# A nanobody on the surface of a flavodoxin-like domain

Our binder covers a patch of largely hydrophobic loops, with exposed aromatic rings and a polar edge, on a flavodoxin-like domain-containing protein from Methanocella.

Here is the target: MKIGIIVHSQTGHNLAVAEALKAKLAAAGHSANIERINPVDPKQTDAKKIQIEKLPDLSAYDALVLAAPVQAFSLSNVMKAYLPHLPALNGKKVAIFVTKGLPFNWTGGNSSVSAIKNAVESKGGVVVGSELMAWGGDADRDKRIGDMVDRLSKLF

And here is the starting nanobody: QVQLVESGGGLVQPGGSLRLSCAASGSTFIFVIMGWYRQAPGEQRESVASMLSNGFAHYADSVKGRFTISRDNAKNTVALQMNSLKPEDTAVYYCHAYRRIGYYYRGYWGQGTQVTVSS

In silico complex, binder last:
Amino acid sequence: MKIGIIVHSQTGHNLAVAEALKAKLAAAGHSANIERINPVDPKQTDAKKIQIEKLPDLSAYDALVLAAPVQAFSLSNVMKAYLPHLPALNGKKVAIFVTKGLPFNWTGGNSSVSAIKNAVESKGGVVVGSELMAWGGDADRDKRIGDMVDRLSKLF
Amino acid sequence: QVQLVESGGGLVQPGGSLRLSCAASGSTFIFVIMGWYRQAPGEQRESVASMLSNGFAHYADSVKGRFTISRDNAKNTVALQMNSLKPEDTAVYYCHAYRRIGYYYRGYWGQGTQVTVSS
């Protein structure tokens, strides 16, 4: 499959996961590209005012991965600003991953996954799975990333 | 230096009540989360109850309806009202708090207070 990984990454955490996933998808025989979304003004905090620097062309992808961090107990404002720009997805498979700084899923992790899922489904996409990962500083982070990208890669 | 100090632990009979309190000192900021963990001998530490600075509370399923968490942001305190106590609630209870620093979080722990539920 040709897979687009659409990622917002503030601290580099989601980008690191996206790179690991790209490598895993390539090893599985897929063609994967990372489409990083960035705001025009990184200081703008109002999701309704955020302009996205470049909207990726999704027409060439067979399937998608959408990824963002939790910020201030909800989906990042950059991803919130991006989601309305999703085209009709026409049954495309979509996987989701969200990173968070707190160990609790109820501090914005679950709601962030739900927000992406709802936007994808409203455009006719099919959510095939989702992952929520605490970035944390513990010694098992690399293993948790590896296990998570293994699970995500098997959705395609 | 931030210190979390618990109080209110002790020995109580099954069906009894205790109120744990935790005060944070050395802080000029509001913690984004304050809450309680517990650890019984030979068990992994588990979250019991947590409260956001905006008042939203989350409870472990095993304590819902029996425990009530509250906090006072101005005093930097958190409390746990524990009712209908059971022997399985026996544990060391730790005060826990998170501070937000930009896009990162820092956690703080108290030294713990023993709660024993026994006839």
């Amino acid at each position: 499959m040709k897979i687009g990984i659409i990622v917002h990454s503030q601290t580099g955490h989601n980008l690191a996961v996206a790179e690991a996933l790209k490598a895993k998808l390539a090893a599985a025989g897929h063609s994967a590209n990372i489409e990083r979304i960035n705001p025009v003004d990184p200081k703008q905090t109002d999701a309704k005012k955020i302009q996205i620097e470049k909207l990726p062309d999704l027409s060439a992808y067979d399937a998608l991965v959408l990824a963002a961090p939790v910020q201030a107990f909800s989906l990042s404002n950059v991803m919130k600003a991006y989601l309305p720009h999703l085209p009709a997805l026409n049954g495309k498979k979509v996987a989701i991953f969200v990173t968070k700084g707190l160990p609790f899923n109820w501090t914005g992790g679950n709601s962030s996954v739900s927000a992406i899922k709802n936007a994808v489904e409203s455009k006719g996409g099919v959510v095939v799975g989702s992952e929520l990962m605490a970035w944390g500083g513990d010694a098992d982070r690399d293993k948790r990333i590896g296990d998570m990208v293994d699970r995500l890669s098997k959705l395609f | 230096q931030v210190q979390l100090v618990e109080s209110g632990g002790g020995l109580v009979q099954p069906g009894g009540s205790l109120r744990l309190s935790c005060a944070a000192s050395g802080s000029t900021f509001i913690f984004v989360i304050m809450g309680w963990y517990r650890q019984a001998p030979g068990e992994q530490r588990e979250s019991v109850a947590s409260m956001l600075s905006n008042g939203f509370a989350h409870y472990a399923d095993s304590v819902k309806g029996r425990f009530t968490i509250s906090r006072d942001n101005a005093k930097n305190t958190v409390a746990l009202q524990m009712n209908s106590l059971k022997p399985e609630d026996t544990a060391v209870y730790y005060c826990h708090a998170y501070r937000r620093i930009g896009y990162y979080y820092r956690g703080y722990w108290g030294q713990g207070t023993q709660v024993t539920v026994s006839s």

Numbering is sequential along each chain, with no antibody scheme. Every structure and binding outcome here is a computer prediction, and none is a measurement.

At the outset, the binder's CDR2 surrounds target W106 and reaches F73. CDR1 and CDR3 share target L102 and F104, and CDR3 continues toward Q10, T11 and Q71. Each step mutates the best design so far, the incumbent, and is judged against it.

## CDR3 and its CDR1 neighbour

We begin with Y98N+Y103F+Y105D, replacing three CDR3 tyrosines. Binder Y98 lies against target L102, P103 and F104, Y103 against Q10 and Q71, and Y105 against G101 and L102. Predicted affinity is far lower, and the variant has no reliable placement. Two small polar side chains probably make poor cover for a greasy loop.

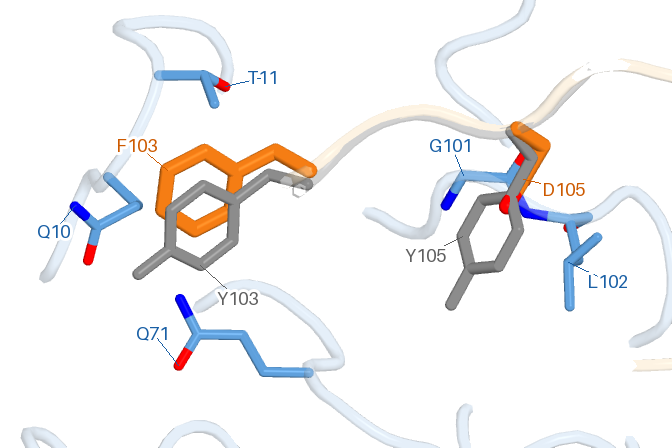
Y103F and Y105D, laid onto the earlier pose near target Q10, Q71 and L102, with old side chains gray, new ones orange and target residues blue. Throughout, dashed lines are the polar contacts of just the one model drawn; the discussion ignores those that don't recur across predictions.

Next comes V32A+R100Q+Y105V. Binder V32, in CDR1, grazes target F73, R100 grazes A72, and Y105 covers G101 and L102. This set is expected to help, and it becomes the incumbent. All three new residues touch L102, and A32 also meets F73. The binder shifts, giving up Y37's contact with target F104 and H58's hydrogen bond to W106, while Y103 moves from Q10 to H13. Smaller side chains may allow a closer fit, though we cannot credit any single one.

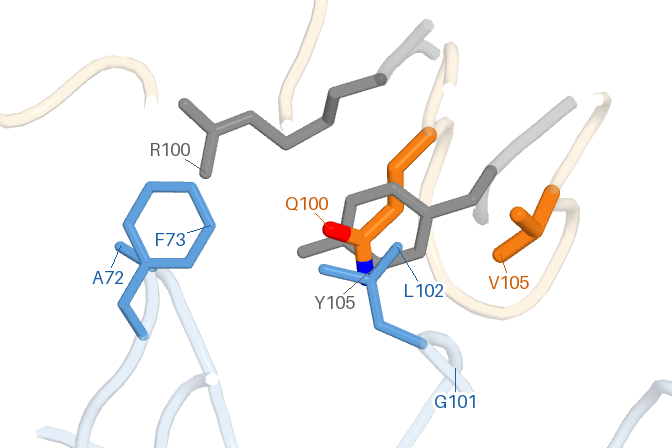
Y105V and R100Q beside target A72, F73, G101 and L102.

Now take A32F+Y103S. Binder A32 sits against target F73 and L102. Y103 occupies a pocket lined by H13, T99, K100, G101 and W135, hydrogen bonding to T99's side chain and backbone. The pair is predicted to impair binding severely, leaving the pose uncertain. Serine probably leaves the pocket empty, and phenylalanine may crowd position 32.

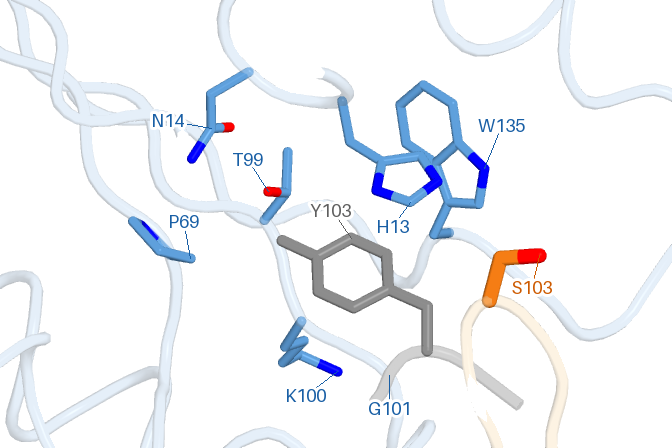
Y103S, laid onto the earlier pose among target H13, T99, K100 and W135.

N54L+Y103Q changes the same tyrosine, along with a CDR2 asparagine resting on target F73. We get a much lower predicted affinity and no dependable pose. Glutamine can hydrogen bond, but it lacks the flat ring that seems to suit this pocket. The leucine may share the blame.

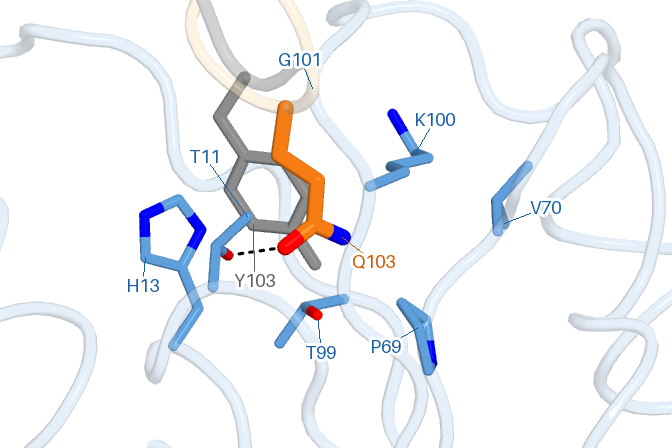
Y103Q near target H13, P69, T99 and K100.

## CDR2 against F73 and W106

L52I alters a single CDR2 residue, which touches target F73, W106 and T107. The mutation is expected to reduce affinity. Isoleucine keeps all three partners, but binder N54 loses F73. Branching closer to the backbone may disturb the loop's fit, so shape seems to matter even between equally greasy side chains.

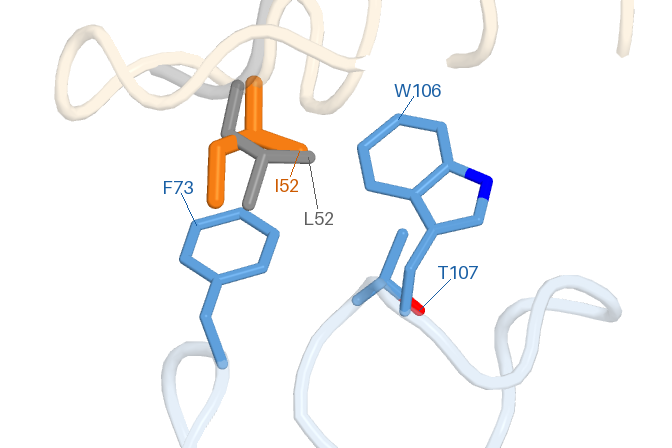
L52I between target F73, W106 and T107.

In S53H+Q100V, binder S53 only brushes target F73, while Q100, over in CDR3, touches L102. These are expected to hurt badly, and no trustworthy complex emerges. Histidine's bulk or valine's branching could be responsible, but the contacts do not tell us.

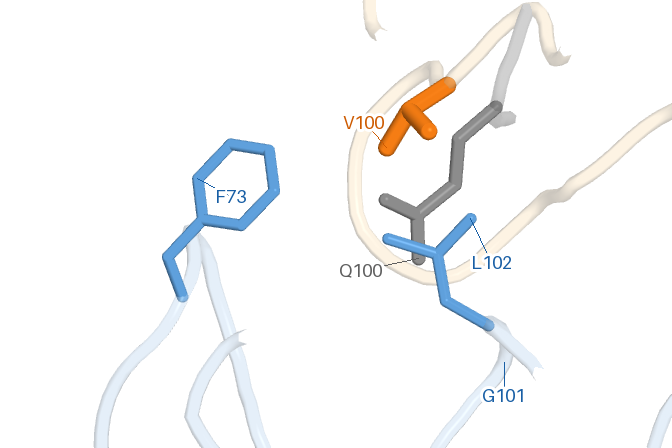
Q100V near target F73, G101 and L102.

With L52M+N54T, we change both binder residues that flank S53 and lean on target F73. Predicted affinity is sharply lower, with the binder's position unresolved. Flexible methionine may not reproduce leucine's fit, although threonine is an equally open suspect.

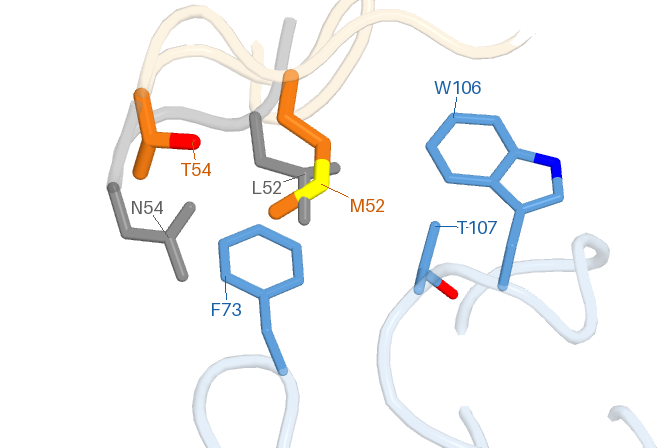
L52M and N54T facing target F73, W106 and T107.

F56R replaces a CDR2 ring that lies on target W106. Predicted affinity is essentially unchanged, so the incumbent stays. Arginine makes only glancing contact with F73, W106, T107 and G108, which suggests that a ring is dispensable here.

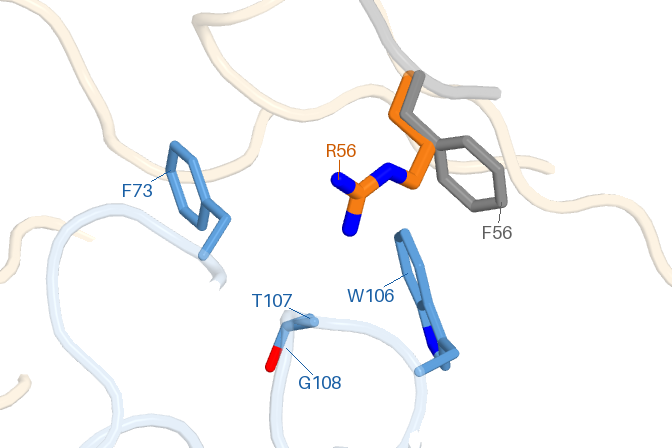
F56R near target F73, W106, T107 and G108.

I33L+F56R pairs that mutation with one in CDR1, where binder I33 touches target L102 and F104. The combination is predicted to improve binding, and we carry both forward. L33 now bridges F104 and W106, and R56 rests on W106. Since arginine alone made no difference, leucine is the likely contributor, perhaps by fitting between the two rings.

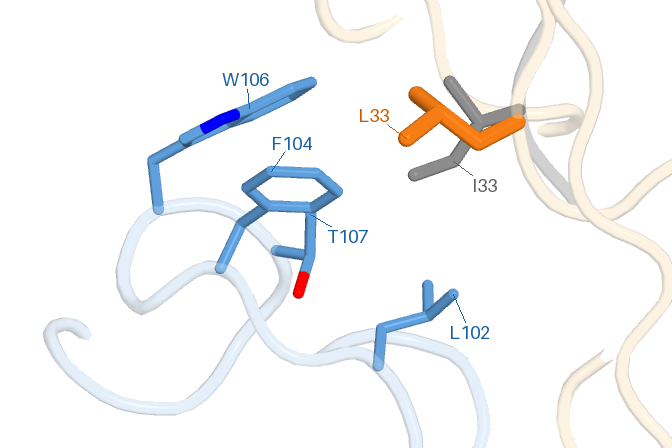
I33L among target L102, F104, W106 and T107.

## The rim of W106 and the CDR3 contacts

Consider H58V+Y103S. Binder H58 borders target W106, and Y103 fills its pocket beside T99. The expected effect is a large drop in affinity, and the docking becomes unreliable. As with the earlier serine, an emptied pocket is plausible, but again a second mutation clouds the reading.

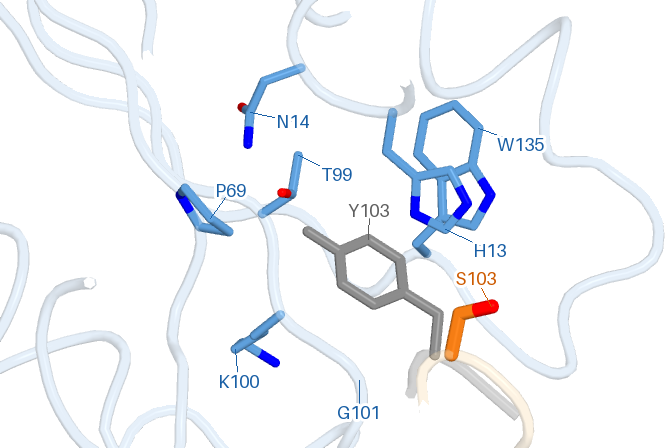
Y103S surrounded by target H13, T99, G101 and W135.

S50I+Y98H+V105L touches three binder sites: S50 against target W106, Y98 against L102 and F104, and V105 against G101 and L102. Together they are predicted to impair binding greatly, and no arrangement is convincing. Two side chains grow, possibly crowding the interface, while histidine offers less hydrophobic cover than tyrosine.

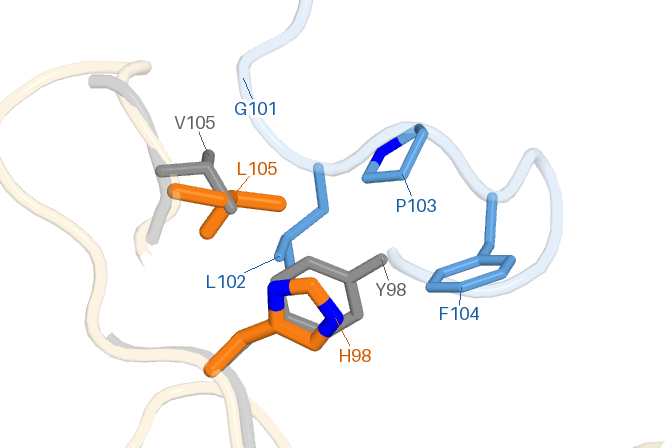
V105L and Y98H, laid onto the earlier pose along target G101 to F104.

A57T concerns a CDR2 residue that just skims target W106. It is expected neither to help nor to hurt, and we keep alanine. Threonine's contact is equally faint, so this position probably contributes little.

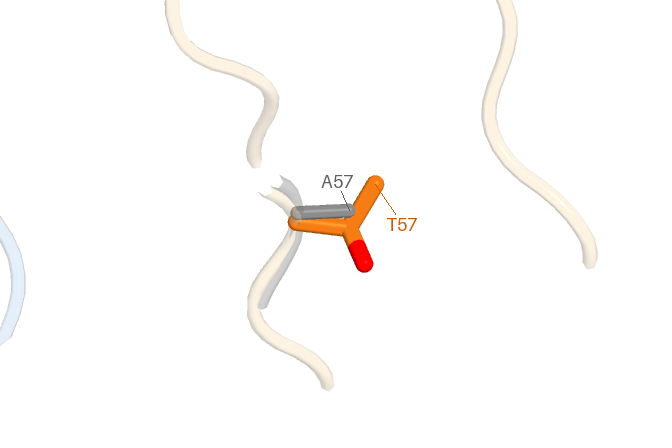
A57T, with no target residue close enough to draw.

Then we try A32I+Y98R+V105D. Binder A32 meets target F73, while Y98 and V105 flank L102. Predicted affinity is much lower, and the complex is poorly defined. Placing two charges against a hydrophobic loop is likely costly, and isoleucine restores bulk at position 32.

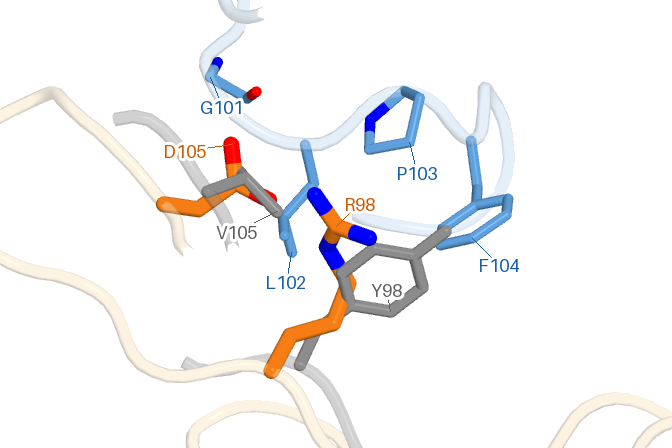
Y98R and V105D beside target G101, L102, P103 and F104.

## Around F73 and along CDR3

In A32N+S53V+R56K, binder A32 contacts target F73, S53 grazes it, and R56 lies on W106. This trio is expected to hurt. V53 gains a firmer contact with F73, and K56 stays on W106 and hydrogen bonds to its backbone, but N32 hardly reaches F73. A polar amide may suit that ring poorly, and new contacts elsewhere need not compensate.

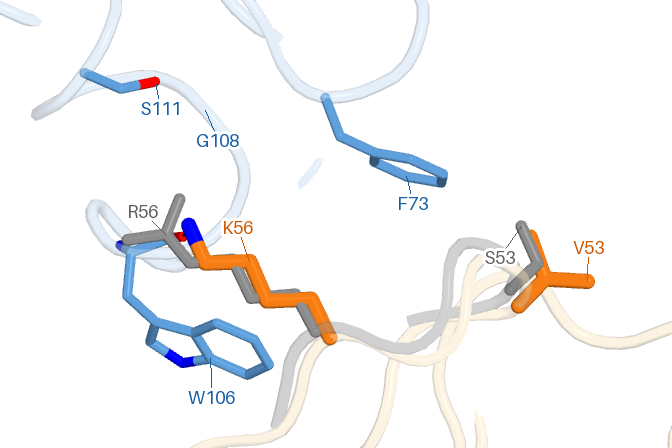
R56K and S53V near target F73, W106 and G108.

G107L changes a glycine in the binder's CDR3 that has no consistent contact with the target. It is expected to enhance affinity, and the variant takes over as incumbent. Leucine makes no lasting contact either, though binder A32 regains target L102 and Y103 leaves G101. The contacts do not explain the gain; perhaps replacing glycine steadies the loop.

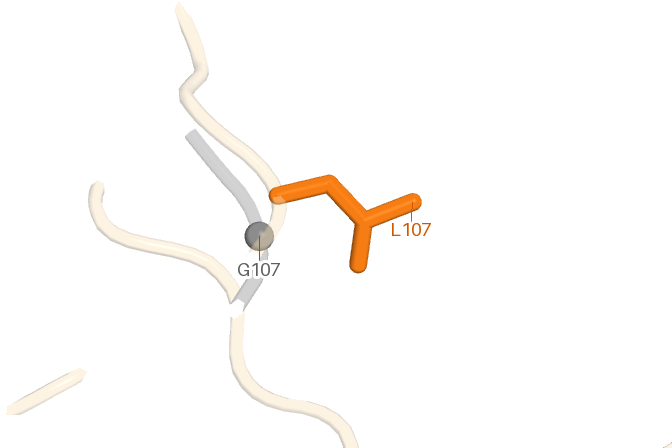
Binder G107L, with no target residue close enough to draw.

N54W+R56Y+V105Y introduces three aromatics. Binder N54 touches target F73, R56 lies on W106 and now hydrogen bonds to F73's backbone, and V105 covers G101 and L102. The rings are expected to reduce affinity substantially. W54 scarcely meets F73, Y56 keeps only W106, and Y105 retains valine's partners. The binder moves, recovering the starting contacts of Y37 and H58, but A32 loses F73 and L102. The added bulk probably prevents the closer fit.

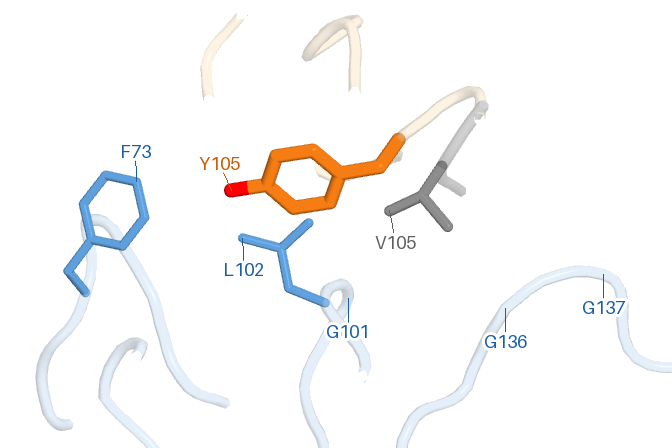
V105Y near target F73, G101, L102 and G136.

For L52Y+S53E+Y98F, recall that binder L52 spans target F73, W106 and T107, S53 brushes F73, and Y98 covers L102 through F104. Predicted affinity comes out far lower, without a credible pose. A large ring and a charge beside F73 may be to blame, so we cannot say whether Y98 needs its hydroxyl.

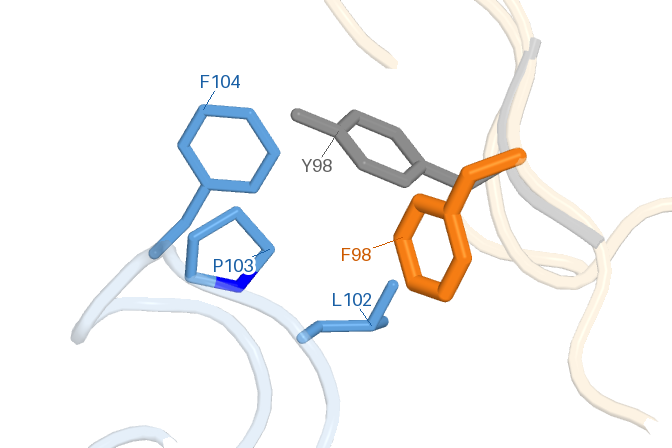
Y98F, laid onto the earlier pose beside target L102, P103 and F104.

N54K+Y103F changes the binder's asparagine on target F73 and the tyrosine that touches H13, P69 and W135 and hydrogen bonds to T99. The pair is predicted to impair binding heavily. K54 still meets F73 and F103 stays in the pocket, but the T99 hydrogen bond disappears, as do binder R56's bond to F73 and A32's contact with L102. The hydroxyl probably matters, although lysine may also contribute.

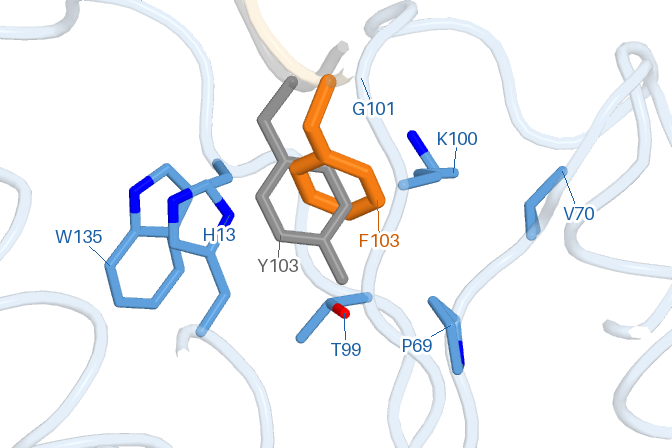
Y103F among target H13, P69, T99 and W135.

## What this surface asks of a binder

The best design carries V32A+I33L+F56R+R100Q+Y105V+G107L. Its modelled interface is confident, and its predicted affinity is far higher than the starting nanobody's.

Here is its sequence: QVQLVESGGGLVQPGGSLRLSCAASGSTFIFALMGWYRQAPGEQRESVASMLSNGRAHYADSVKGRFTISRDNAKNTVALQMNSLKPEDTAVYYCHAYRQIGYYVRLYWGQGTQVTVSS

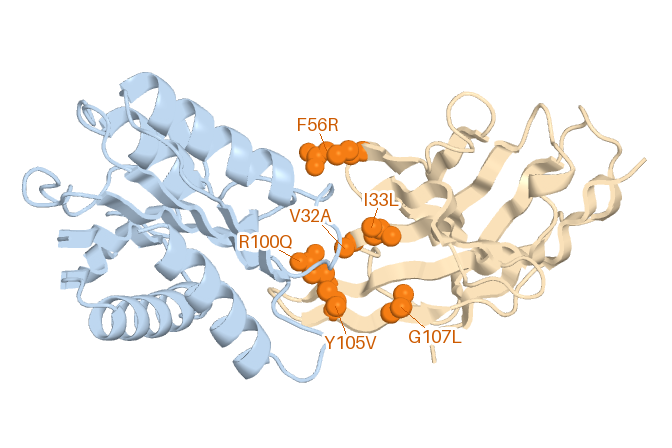
The whole final complex, target pale blue and binder pale orange, with side chains that differ from the start as orange spheres.

The predictions favor a close hydrophobic fit around target F73, L102, F104 and W106. On the binder, that means a small residue at 32, leucines at 33 and 52, tyrosine at 98 and a compact valine at 105. Binder S50 and H58 border W106, N54 meets F73, and position 56 accepts phenylalanine or arginine. Away from the contacts, leucine is preferred to glycine at binder 107.

They also favor binder Y103, with its ring in the pocket formed by target H13, P69 and W135 and its hydrogen bond to T99. Every variant replacing it fares much worse, though each carries other mutations too.

What the predictions discourage is charge against the L102 loop, extra bulk beside F73, and isoleucine at binder 52. Only that last warning rests on a mutation tested alone.